The target is a DUF306 domain-containing protein from Actinomycetes.

Target sequence (residues cited without a prefix): MSTPARTDVVGRWLPEGGPPRAFLELRDNGDLAGHDGCNRFGGQQWSLDGKKVVTSGARVSTLMACPDVDTWLGQATTFVWDDGHLRAVGPDGTDLGVLLTDPD

Starting antibody Fv (heavy chain H:, light chain L:, each numbered sequentially): VH: QVQLVQSGAEVKKPGSSVKVSCKASGGSFSDDEYSWVRQAPGQGLEYLGWIDADDGETKYNEKFKGRVTITADKSTSTAYMELSSLRSEDTAVYYCARGLGAIVEGDAYDYWGQGTMVTVSS VL: DVVMTQSPLSLPVTLGQPASISCRSSQSLLSSGVGNVLYWFQQRPGQSPRRLIYKASERDSGVPDRFSGSGSGTDFTLKISRVEAEDVGVYYCMQTLGERFTFGQGTKLEIK

Computed backbone of the complex, before any changes:
């Protein structure tokens, strides 16, 4: 089946191809945290709706400028399960990029 | 609520090193960055650098590159700043701060330690 | 490094009167997707600094509305519409471009 279990999505996810330091962490307690390569973000919750990882709640983030870093992960509001990967989707439905499991 | 408590005042001789601690309580230590800022007597604020408490990444003010080392110990929720090759010009109050550039929809998010006076004199 | 220049460095003000502090940066602080990475801090005598303004113009929660920030790019202003006794202290602008923060020299606000 293509629909993931909650245990399939809990963990740390890394953007394919970088940038360095970037990650998304989906915690078992429902907390969401991460780093977009420049700014830390968090304070939100996540839940699983079919194939979709949806986010809610007030966002906490640092507010630095990193002109040499593509910070697309920080724009994502939804992540879509795709056979062991997550596709990051922006608030307007734009496909932002792919996340892979952190082997650690 | 987050609290930052710094180590006590230090008197140092030129050429030595100082290491100031900043113990955090309240909130999750690993979920934020910790910055160090100093203020010489009668002078303004001067940024030293920061550390990400999760992965240990640091950024330093170029003025202090090679003399400043910022570290974090997750097990004790403590950030540290070490300044080496001390000069009389390094006499200052040293502050740690958490979340210096962070926001929560208009809420104040910066937390500051009480400051640590470091005096460098012959 | 980005140089932040404040003026005036000393600002005596009569209670109840407005105050205005200028901050200029050596580079544009307007960053795509983030806005102006410019902050204002207040340091009351004997205290640690406290943030007042982020993104050049956004007031932190609990900051009185007599404080306002404006400007974009390289020129920024902090205004206090009516100075109160508790406003005595030093005001700093700070920037976060390129993850290396720098402060202006500070502006000492005093009641005359």
């Amino acid at each position: 089946m293509s629909t993931p279990a909650r245990t399939d999505v809990v963990g740390r996810w890394l953007p394919e191809g970088g940038p360095p330091r970037a990650f998304l962490e989906l915690r078992d307690n429902g907390d969401l945290a991460g780093h977009d390569g420049c700014n830390r973000f968090g304070g939100q919750q996540w839940s699983l709706d079919g194939k979709k990882v949806v986010t809610s709640g007030a966002r906490v983030s640092t507010l630095m400028a990193c002109p040499d870093v593509d910070t697309w992960l920080g724009q994502a509001t939804t992540f879509v399960w795709d056979d062991g990967h997550l596709r990051a989707v922006g608030p307007d439905g734009t496909d932002l990029g792919v996340l892979l499991t952190d082997p650690d | 609520q987050v609290q930052l408590v710094q180590s006590g005042a230090e008197v140092k001789k030129p050429g030595s090193s100082v290491k100031v601690s900043c113990k955090a309580s309240g909130g999750s230590f690993s979920d934020d960055e910790y910055s160090w800022v100093r203020q010489a007597p009668g002078q303004g604020l001067e940024y030293l650098g920061w550390i990400d408490a999760d992965d240990g990444e640091t950024k330093y003010n170029e003025k202090f590159k090679g003399r400043v080392t910022i570290t974090a110990d997750k097990s004790t929720s403590t950030a540290y700043m070490e300044l080496s090759s001390l000069r009389s010009e390094d006499t200052a109050v040293y502050y740690c701060a958490r979340g210096l550039g962070a926001i929560v929809e208009g809420d104040a998010y910066d937390y500051w330690g009480q400051g640590t006076m470091v005096t460098v004199s012959s | 490094d980005v140089v932040m220049t404040q003026s005036p460095l000393s600002l005596p003000v009569t209670l109840g009167q407005p105050a205005s502090i200028s901050c200029r940066s050596s580079q544009s602080l307007l960053s795509s997707g983030v806005g102006n990475v410019l902050y204002w801090f207040q340091q009351r005598p004997g205290q640690s600094p406290r943030r007042l303004i982020y993104k050049a113009s956004e007031r932190d929660s609990g900051v009185p509305d007599r404080f306002s920030g404006s400007g974009s790019g390289t020129d920024f202003t902090l205004k206090i519409s009516r100075v109160e006794a508790e406003d005595v202290g030093v005001y700093y602008c700070m920037q976060t471009l390129g993850e290396r923060f720098t402060f202006g020299q500070g502006t000492k606000l005093e009641i005359k």

Every structure and outcome here is a computed prediction, and no binding has been measured.

## Design 1

Q: In CDR-H1, H:Ser30 grazes target Arg40 and H:Asp31 forms a salt bridge with Arg27. What does H:p.Ser30Asn + H:p.Asp31Tyr do?

A: Predicted binding is unchanged, so the starting design remains the reference, the best so far. Both new residues rest against Val60, and the tyrosine also meets Arg40 and Thr62. Salt bridges to Arg27 and Arg12 give way to others with Arg21 and Arg40, so gains and losses may cancel.

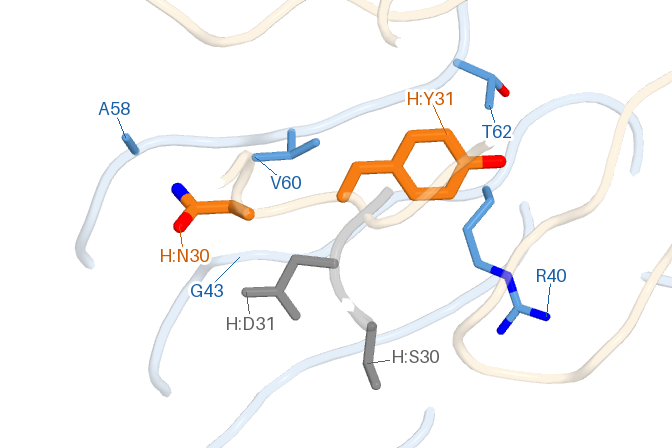
H:p.Ser30Asn + H:p.Asp31Tyr near Arg40, Val60 and Thr62, with the old binder overlaid on the new pose, old side chains gray, new ones orange and target residues blue. Only one of the repeated predictions is pictured each time, with dashes for its possible hydrogen bonds; the discussion ignores those that don't recur across predictions.

## Design 2

Q: In CDR-L1, L:Ser31 only brushes Ala65, and L:Gly33 has no stable target contact. How does L:p.Ser31Phe + L:p.Gly33Tyr fare?

A: It ranks higher and becomes the reference. The phenylalanine lies against Ala65 and Pro67, while the tyrosine hydrogen-bonds to the Cys66 backbone. Covering this largely nonpolar loop probably helps, though the edits' contributions cannot be separated here.

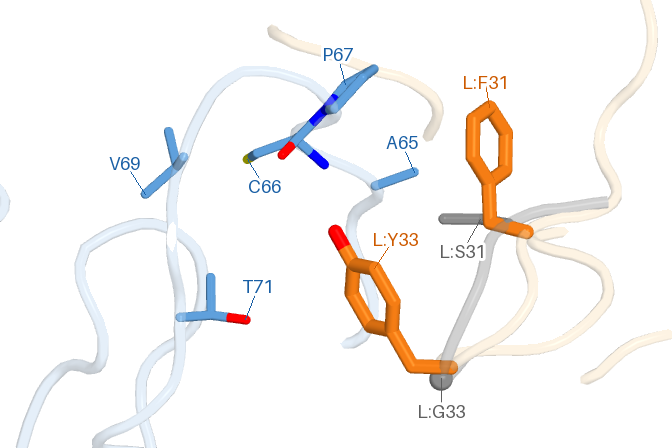
L:p.Ser31Phe + L:p.Gly33Tyr beside target Ala65, Cys66 and Pro67.

## Design 3

Q: L:Tyr39 in CDR-L1 packs against Leu63 and hydrogen-bonds to its backbone. What follows from L:p.Tyr39Leu?

A: The design ranks about the same, and the tyrosine stays. Leucine makes no lasting contact with the target, and the contacts do not explain why that loss is tolerated.

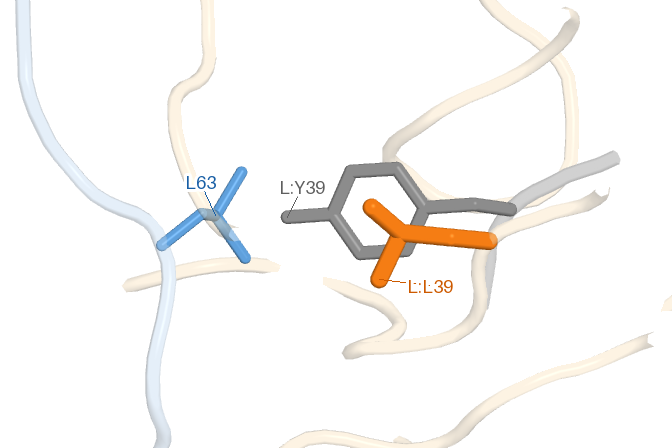
L:p.Tyr39Leu near target Leu63.

## Design 4

Q: H:Glu33 in CDR-H1 lightly touches Arg40, Thr62 and Met64. Does H:p.Glu33Ser shift the prediction?

A: Computed binding holds level, and the edit is not kept. Serine just reaches Thr62. The glutamate has no steady salt bridge to the target, so there is probably little to lose.

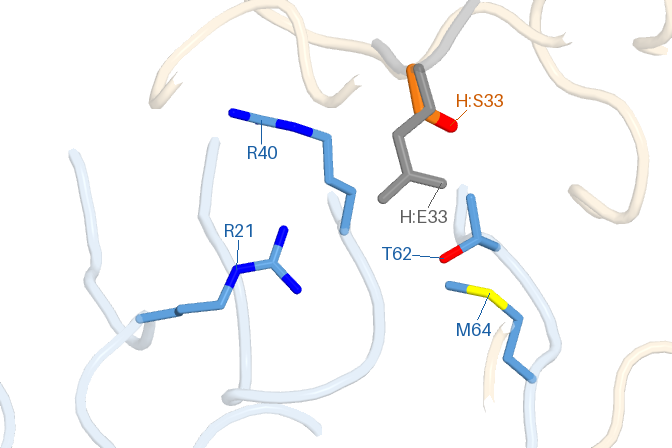
H:p.Glu33Ser with target Arg40, Thr62 and Met64.

## Design 5

Q: L:Thr96 in CDR-L3 hydrogen-bonds to the Leu63 backbone and sits against Met64. What happens with L:p.Thr96Ile?

A: Predicted binding is reduced, so threonine stays. Isoleucine still meets Met64 but loses the hydrogen bond. L:Val37 and L:Tyr39 also stop packing against Leu63, and L:Phe101 against Met64. Replacing a hydroxyl with a larger nonpolar group likely unsettles this closely fitted patch.

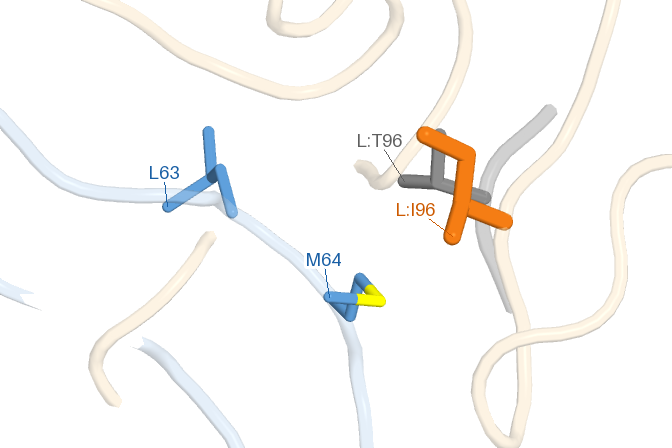
L:p.Thr96Ile beside target Leu63 and Met64.

## Design 6

Q: H:Tyr109 in CDR-H3 leans on Val60. How does H:p.Tyr109Phe, which removes its hydroxyl, compare?

A: It ranks alongside the reference and is set aside. Phenylalanine has no steady target contact, suggesting that this touch on Val60 contributes little.

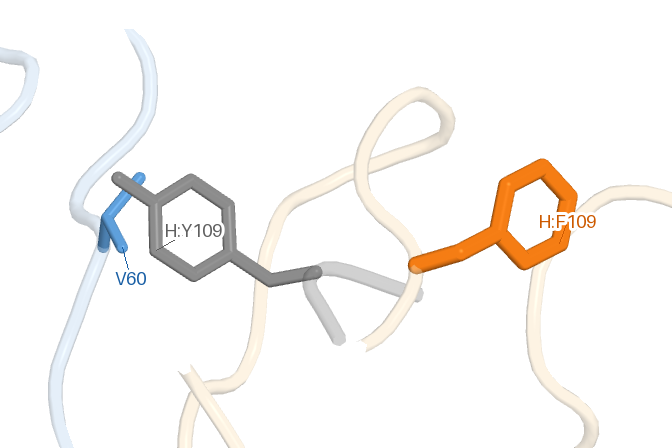
H:p.Tyr109Phe near target Val60.

## Design 7

Q: H:Asp31 pairs with Arg27. What comes of lengthening the acid through H:p.Asp31Glu?

A: Predicted binding is about the same, and the reference stands. The salt bridge is replaced by a backbone hydrogen bond with Arg40, plausibly an even trade.

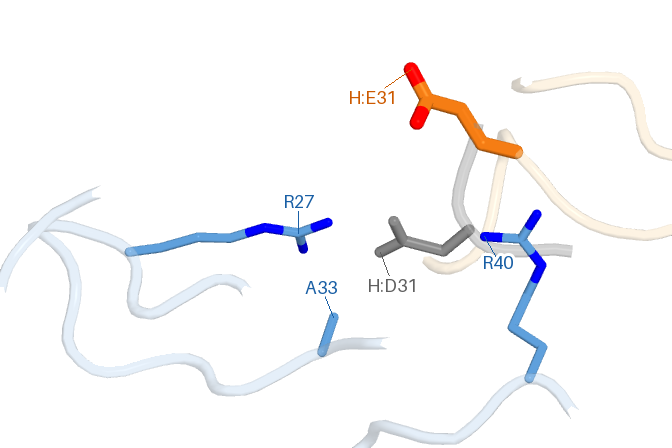
H:p.Asp31Glu with target Arg27 and Arg40.

## Design 8

Q: H:Glu105 in CDR-H3 lies against Arg59, their backbones hydrogen-bonded. What is the effect of H:p.Glu105Gln?

A: The ranking hardly moves, and glutamate is retained. The neutral glutamine only skims Arg59, and some light-chain packing against Leu63 lapses. The Arg59 contact appears dispensable.

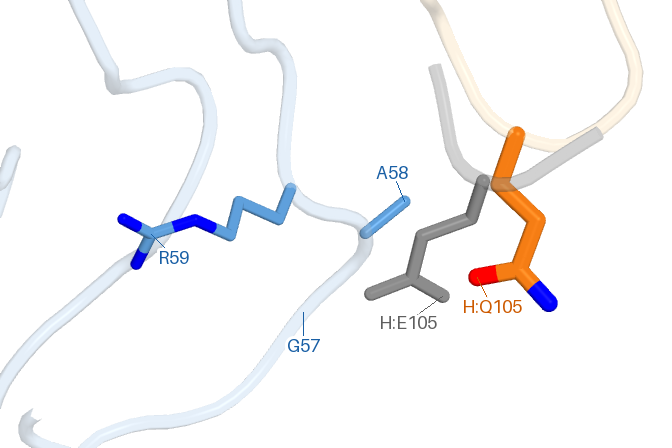
H:p.Glu105Gln beside target Ala58 and Arg59.

## Design 9

Q: H:Gly101 in CDR-H3 makes only glancing contact with Thr62 and Leu63. What does H:p.Gly101Leu do?

A: Computed binding goes up, making this the reference. Leucine packs against Thr62, and its backbone hydrogen-bonds to that of Leu63. H:Trp50 regains contact with Met64, while heavy-chain salt bridges to Arg12, Arg21 and Arg27 drop away. Leucine may fill space and steady a flexible loop enough to outweigh those losses.

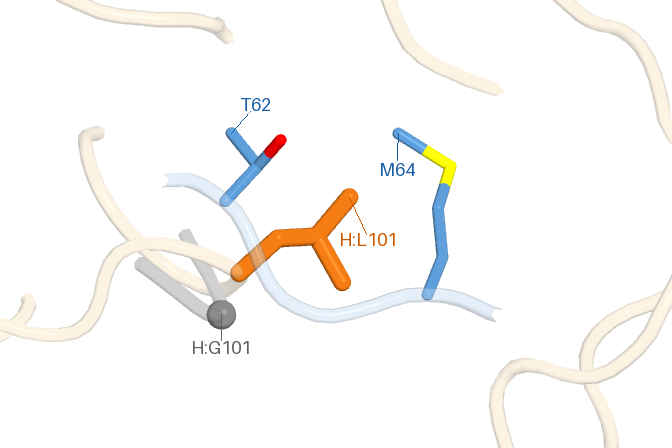
H:p.Gly101Leu with target Thr62 and Met64.

## Design 10

Q: H:Asp31 now has no steady partner on the target. How does H:p.Asp31Pro turn out?

A: The design is expected to be a stronger binder and becomes the reference. Proline nestles against Arg40, Val60, Ser61 and Thr62. Elsewhere, H:Lys59 reaches Met64 and H:Leu101 leaves Thr62. Tyrosine reaches similar residues in design 1 without a net gain, so proline's compact, rigid ring may matter, although those designs also differ elsewhere.

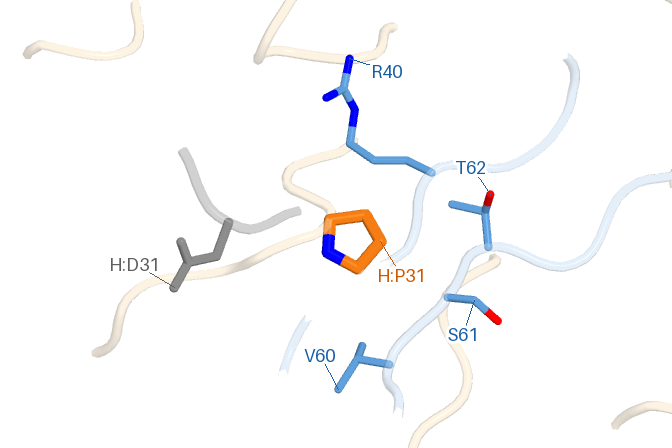
H:p.Asp31Pro near target Arg40, Val60, Ser61 and Thr62, with the old binder overlaid on the new pose.

## Design 11

Q: In this reference, L:Tyr33 rests on Gln75 in a target helix. Where does L:p.Tyr33Ser rank?

A: It ranks about level, and tyrosine is kept. Serine only grazes Thr71 and Gln75, so an aromatic ring seems unnecessary here.

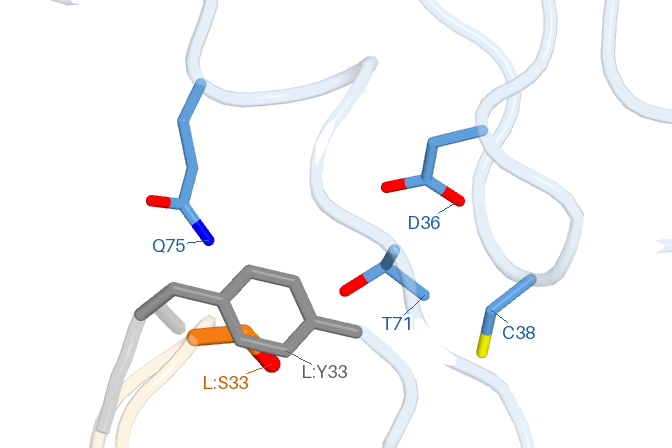
L:p.Tyr33Ser near target Thr71 and Gln75.

## Design 12

Q: L:Thr96 now touches Met64 and hydrogen-bonds to the backbones of Leu63 and Ala65. What results from L:p.Thr96Glu?

A: Computed binding goes down sharply, and the edit is dropped. Glutamate meets Met64 and bonds to the Ala65 backbone, but the Leu63 bond is lost, along with neighbouring light-chain packing. As with isoleucine, the site seems to favor a small hydroxyl side chain, and partly burying a charge could add to the cost.

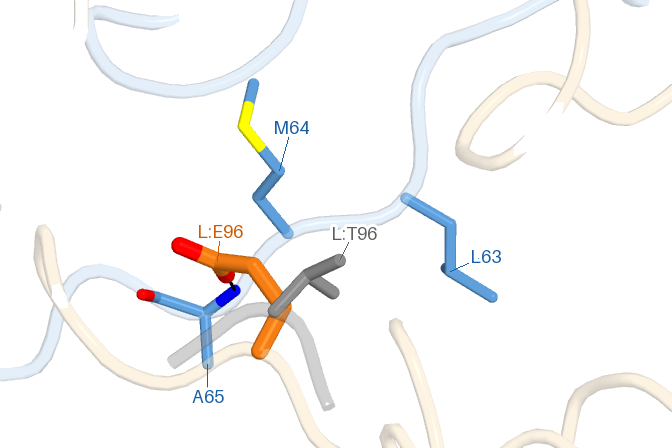
L:p.Thr96Glu beside target Leu63, Met64 and Ala65.

## Design 13

Q: L:Phe31 contacts Ala65, and L:Tyr33 contacts Gln75. What happens when L:p.Phe31Ser + L:p.Tyr33Gly restores the starting residues?

A: The design ranks lower, so both aromatics stay. Serine and glycine scarcely reach those partners, and L:Leu97 loses its contact with Ala65. Design 11 points to the phenylalanine as the more important ring, but glycine at L:33 may carry a cost that serine does not.

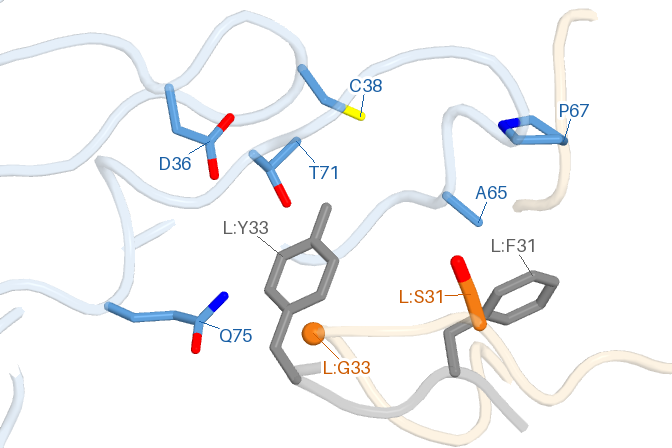
L:p.Phe31Ser + L:p.Tyr33Gly with target Ala65, Pro67 and Gln75.

## Design 14

Q: H:Leu101 bonds to the Leu63 backbone and packs against Met64, while L:Tyr33 meets Gln75. How does H:p.Leu101Ser + L:p.Tyr33Gly fare?

A: It is expected to be a weaker binder and is not carried forward. Serine keeps the backbone bond but loses Met64, and glycine has no stable contact. H:Trp50 and H:Pro31 also lose packing, while salt bridges to Arg21 appear. Reduced nonpolar bulk at H:101 is a plausible cause, though neither edit is tested alone.

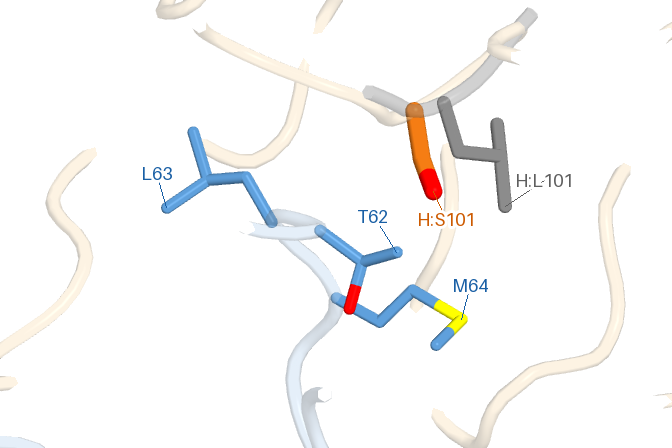
H:p.Leu101Ser near target Thr62, Leu63 and Met64.

## Design 15

Q: L:Tyr39 still packs against Leu63 and bonds to its backbone. What does L:p.Tyr39Val do?

A: Predicted binding is reduced, and the reference stands. Valine has no steady target contact, H:Pro31 loses Ser61, and L:Thr96 loses Met64. Leucine also forfeits the Leu63 contacts yet is tolerated in design 3, so valine's shorter, beta-branched shape or the changed reference may account for the difference.

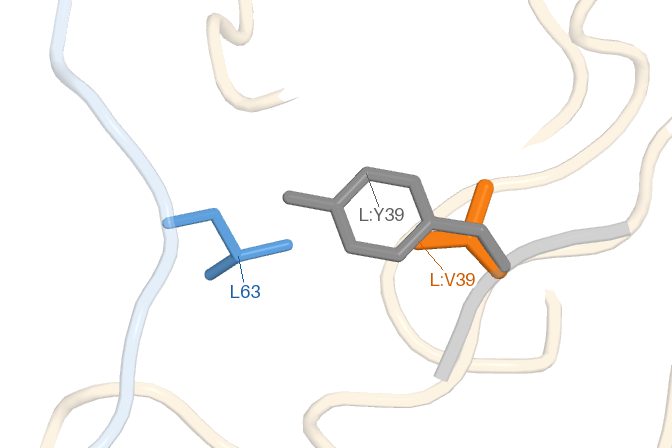
L:p.Tyr39Val near target Leu63.

## Design 16

Q: H:Glu57 in CDR-H2 lies against Arg21 and forms a salt bridge with it. What follows from H:p.Glu57Asp?

A: Computed binding is essentially unchanged, and glutamate stays. Aspartate makes the same contacts, probably because the long, flexible arginine can meet either acid.

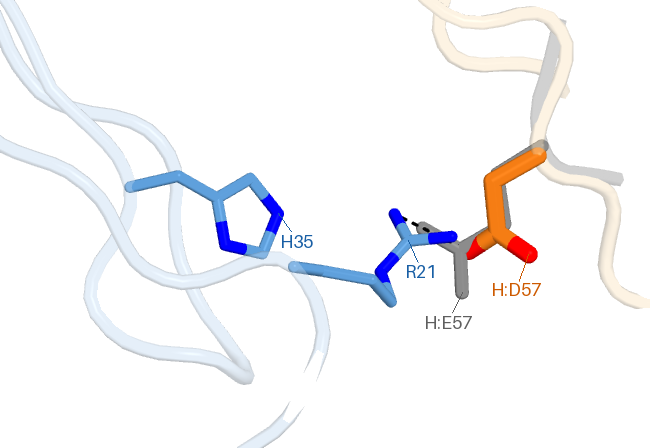
H:p.Glu57Asp with target Arg21 and His35.

## Design 17

Q: L:Lys55 in CDR-L2 sits against Leu63. How does L:p.Lys55Met, similar in length but uncharged, compare?

A: It ranks worse, and lysine is retained. Methionine also packs against Leu63, so the contacts leave the drop unexplained.

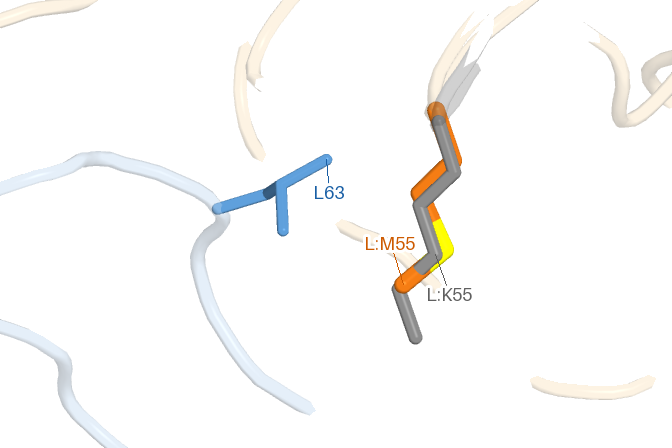
L:p.Lys55Met beside target Leu63.

## What the predictions favor

Design 10 is the overall best. It carries L:p.Ser31Phe + L:p.Gly33Tyr + H:p.Gly101Leu + H:p.Asp31Pro, ranks far better than the start, and has a confidently predicted interface.

Final sequence: VH: QVQLVQSGAEVKKPGSSVKVSCKASGGSFSPDEYSWVRQAPGQGLEYLGWIDADDGETKYNEKFKGRVTITADKSTSTAYMELSSLRSEDTAVYYCARGLLAIVEGDAYDYWGQGTMVTVSS VL: DVVMTQSPLSLPVTLGQPASISCRSSQSLLFSYVGNVLYWFQQRPGQSPRRLIYKASERDSGVPDRFSGSGSGTDFTLKISRVEAEDVGVYYCMQTLGERFTFGQGTKLEIK

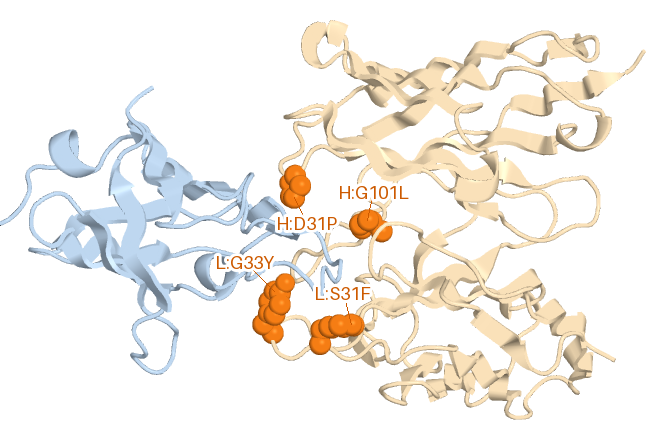
The final complex, with the target pale blue, the binder pale orange and side chains that differ from the start as orange spheres.

The modelled interface centres on the target's strand and loop from Val60 to Pro67. H:Leu101, H:Ile103, L:Tyr39, L:Thr96 and L:Gly98 hydrogen-bond to its backbone, while H:Trp50, H:Leu101 and L:Phe101 gather around Met64. To one side, CDR-H2 acids pair with Arg21 and Arg40, and either acid serves at H:57.

The predictions favor nonpolar packing along that central stretch: proline at H:31, leucine at H:101 and probably phenylalanine at L:31. They also favor keeping the small, hydroxyl-bearing threonine at L:96, lysine at L:55 and tyrosine at L:39, where leucine is tolerated in an earlier reference. Positions H:33, H:105, H:109 and L:33 each accept the single edit tried there.

They disfavor isoleucine and especially glutamate at L:96, valine at L:39, methionine at L:55, and shrinking L:31 or H:101 to serine together with glycine at L:33.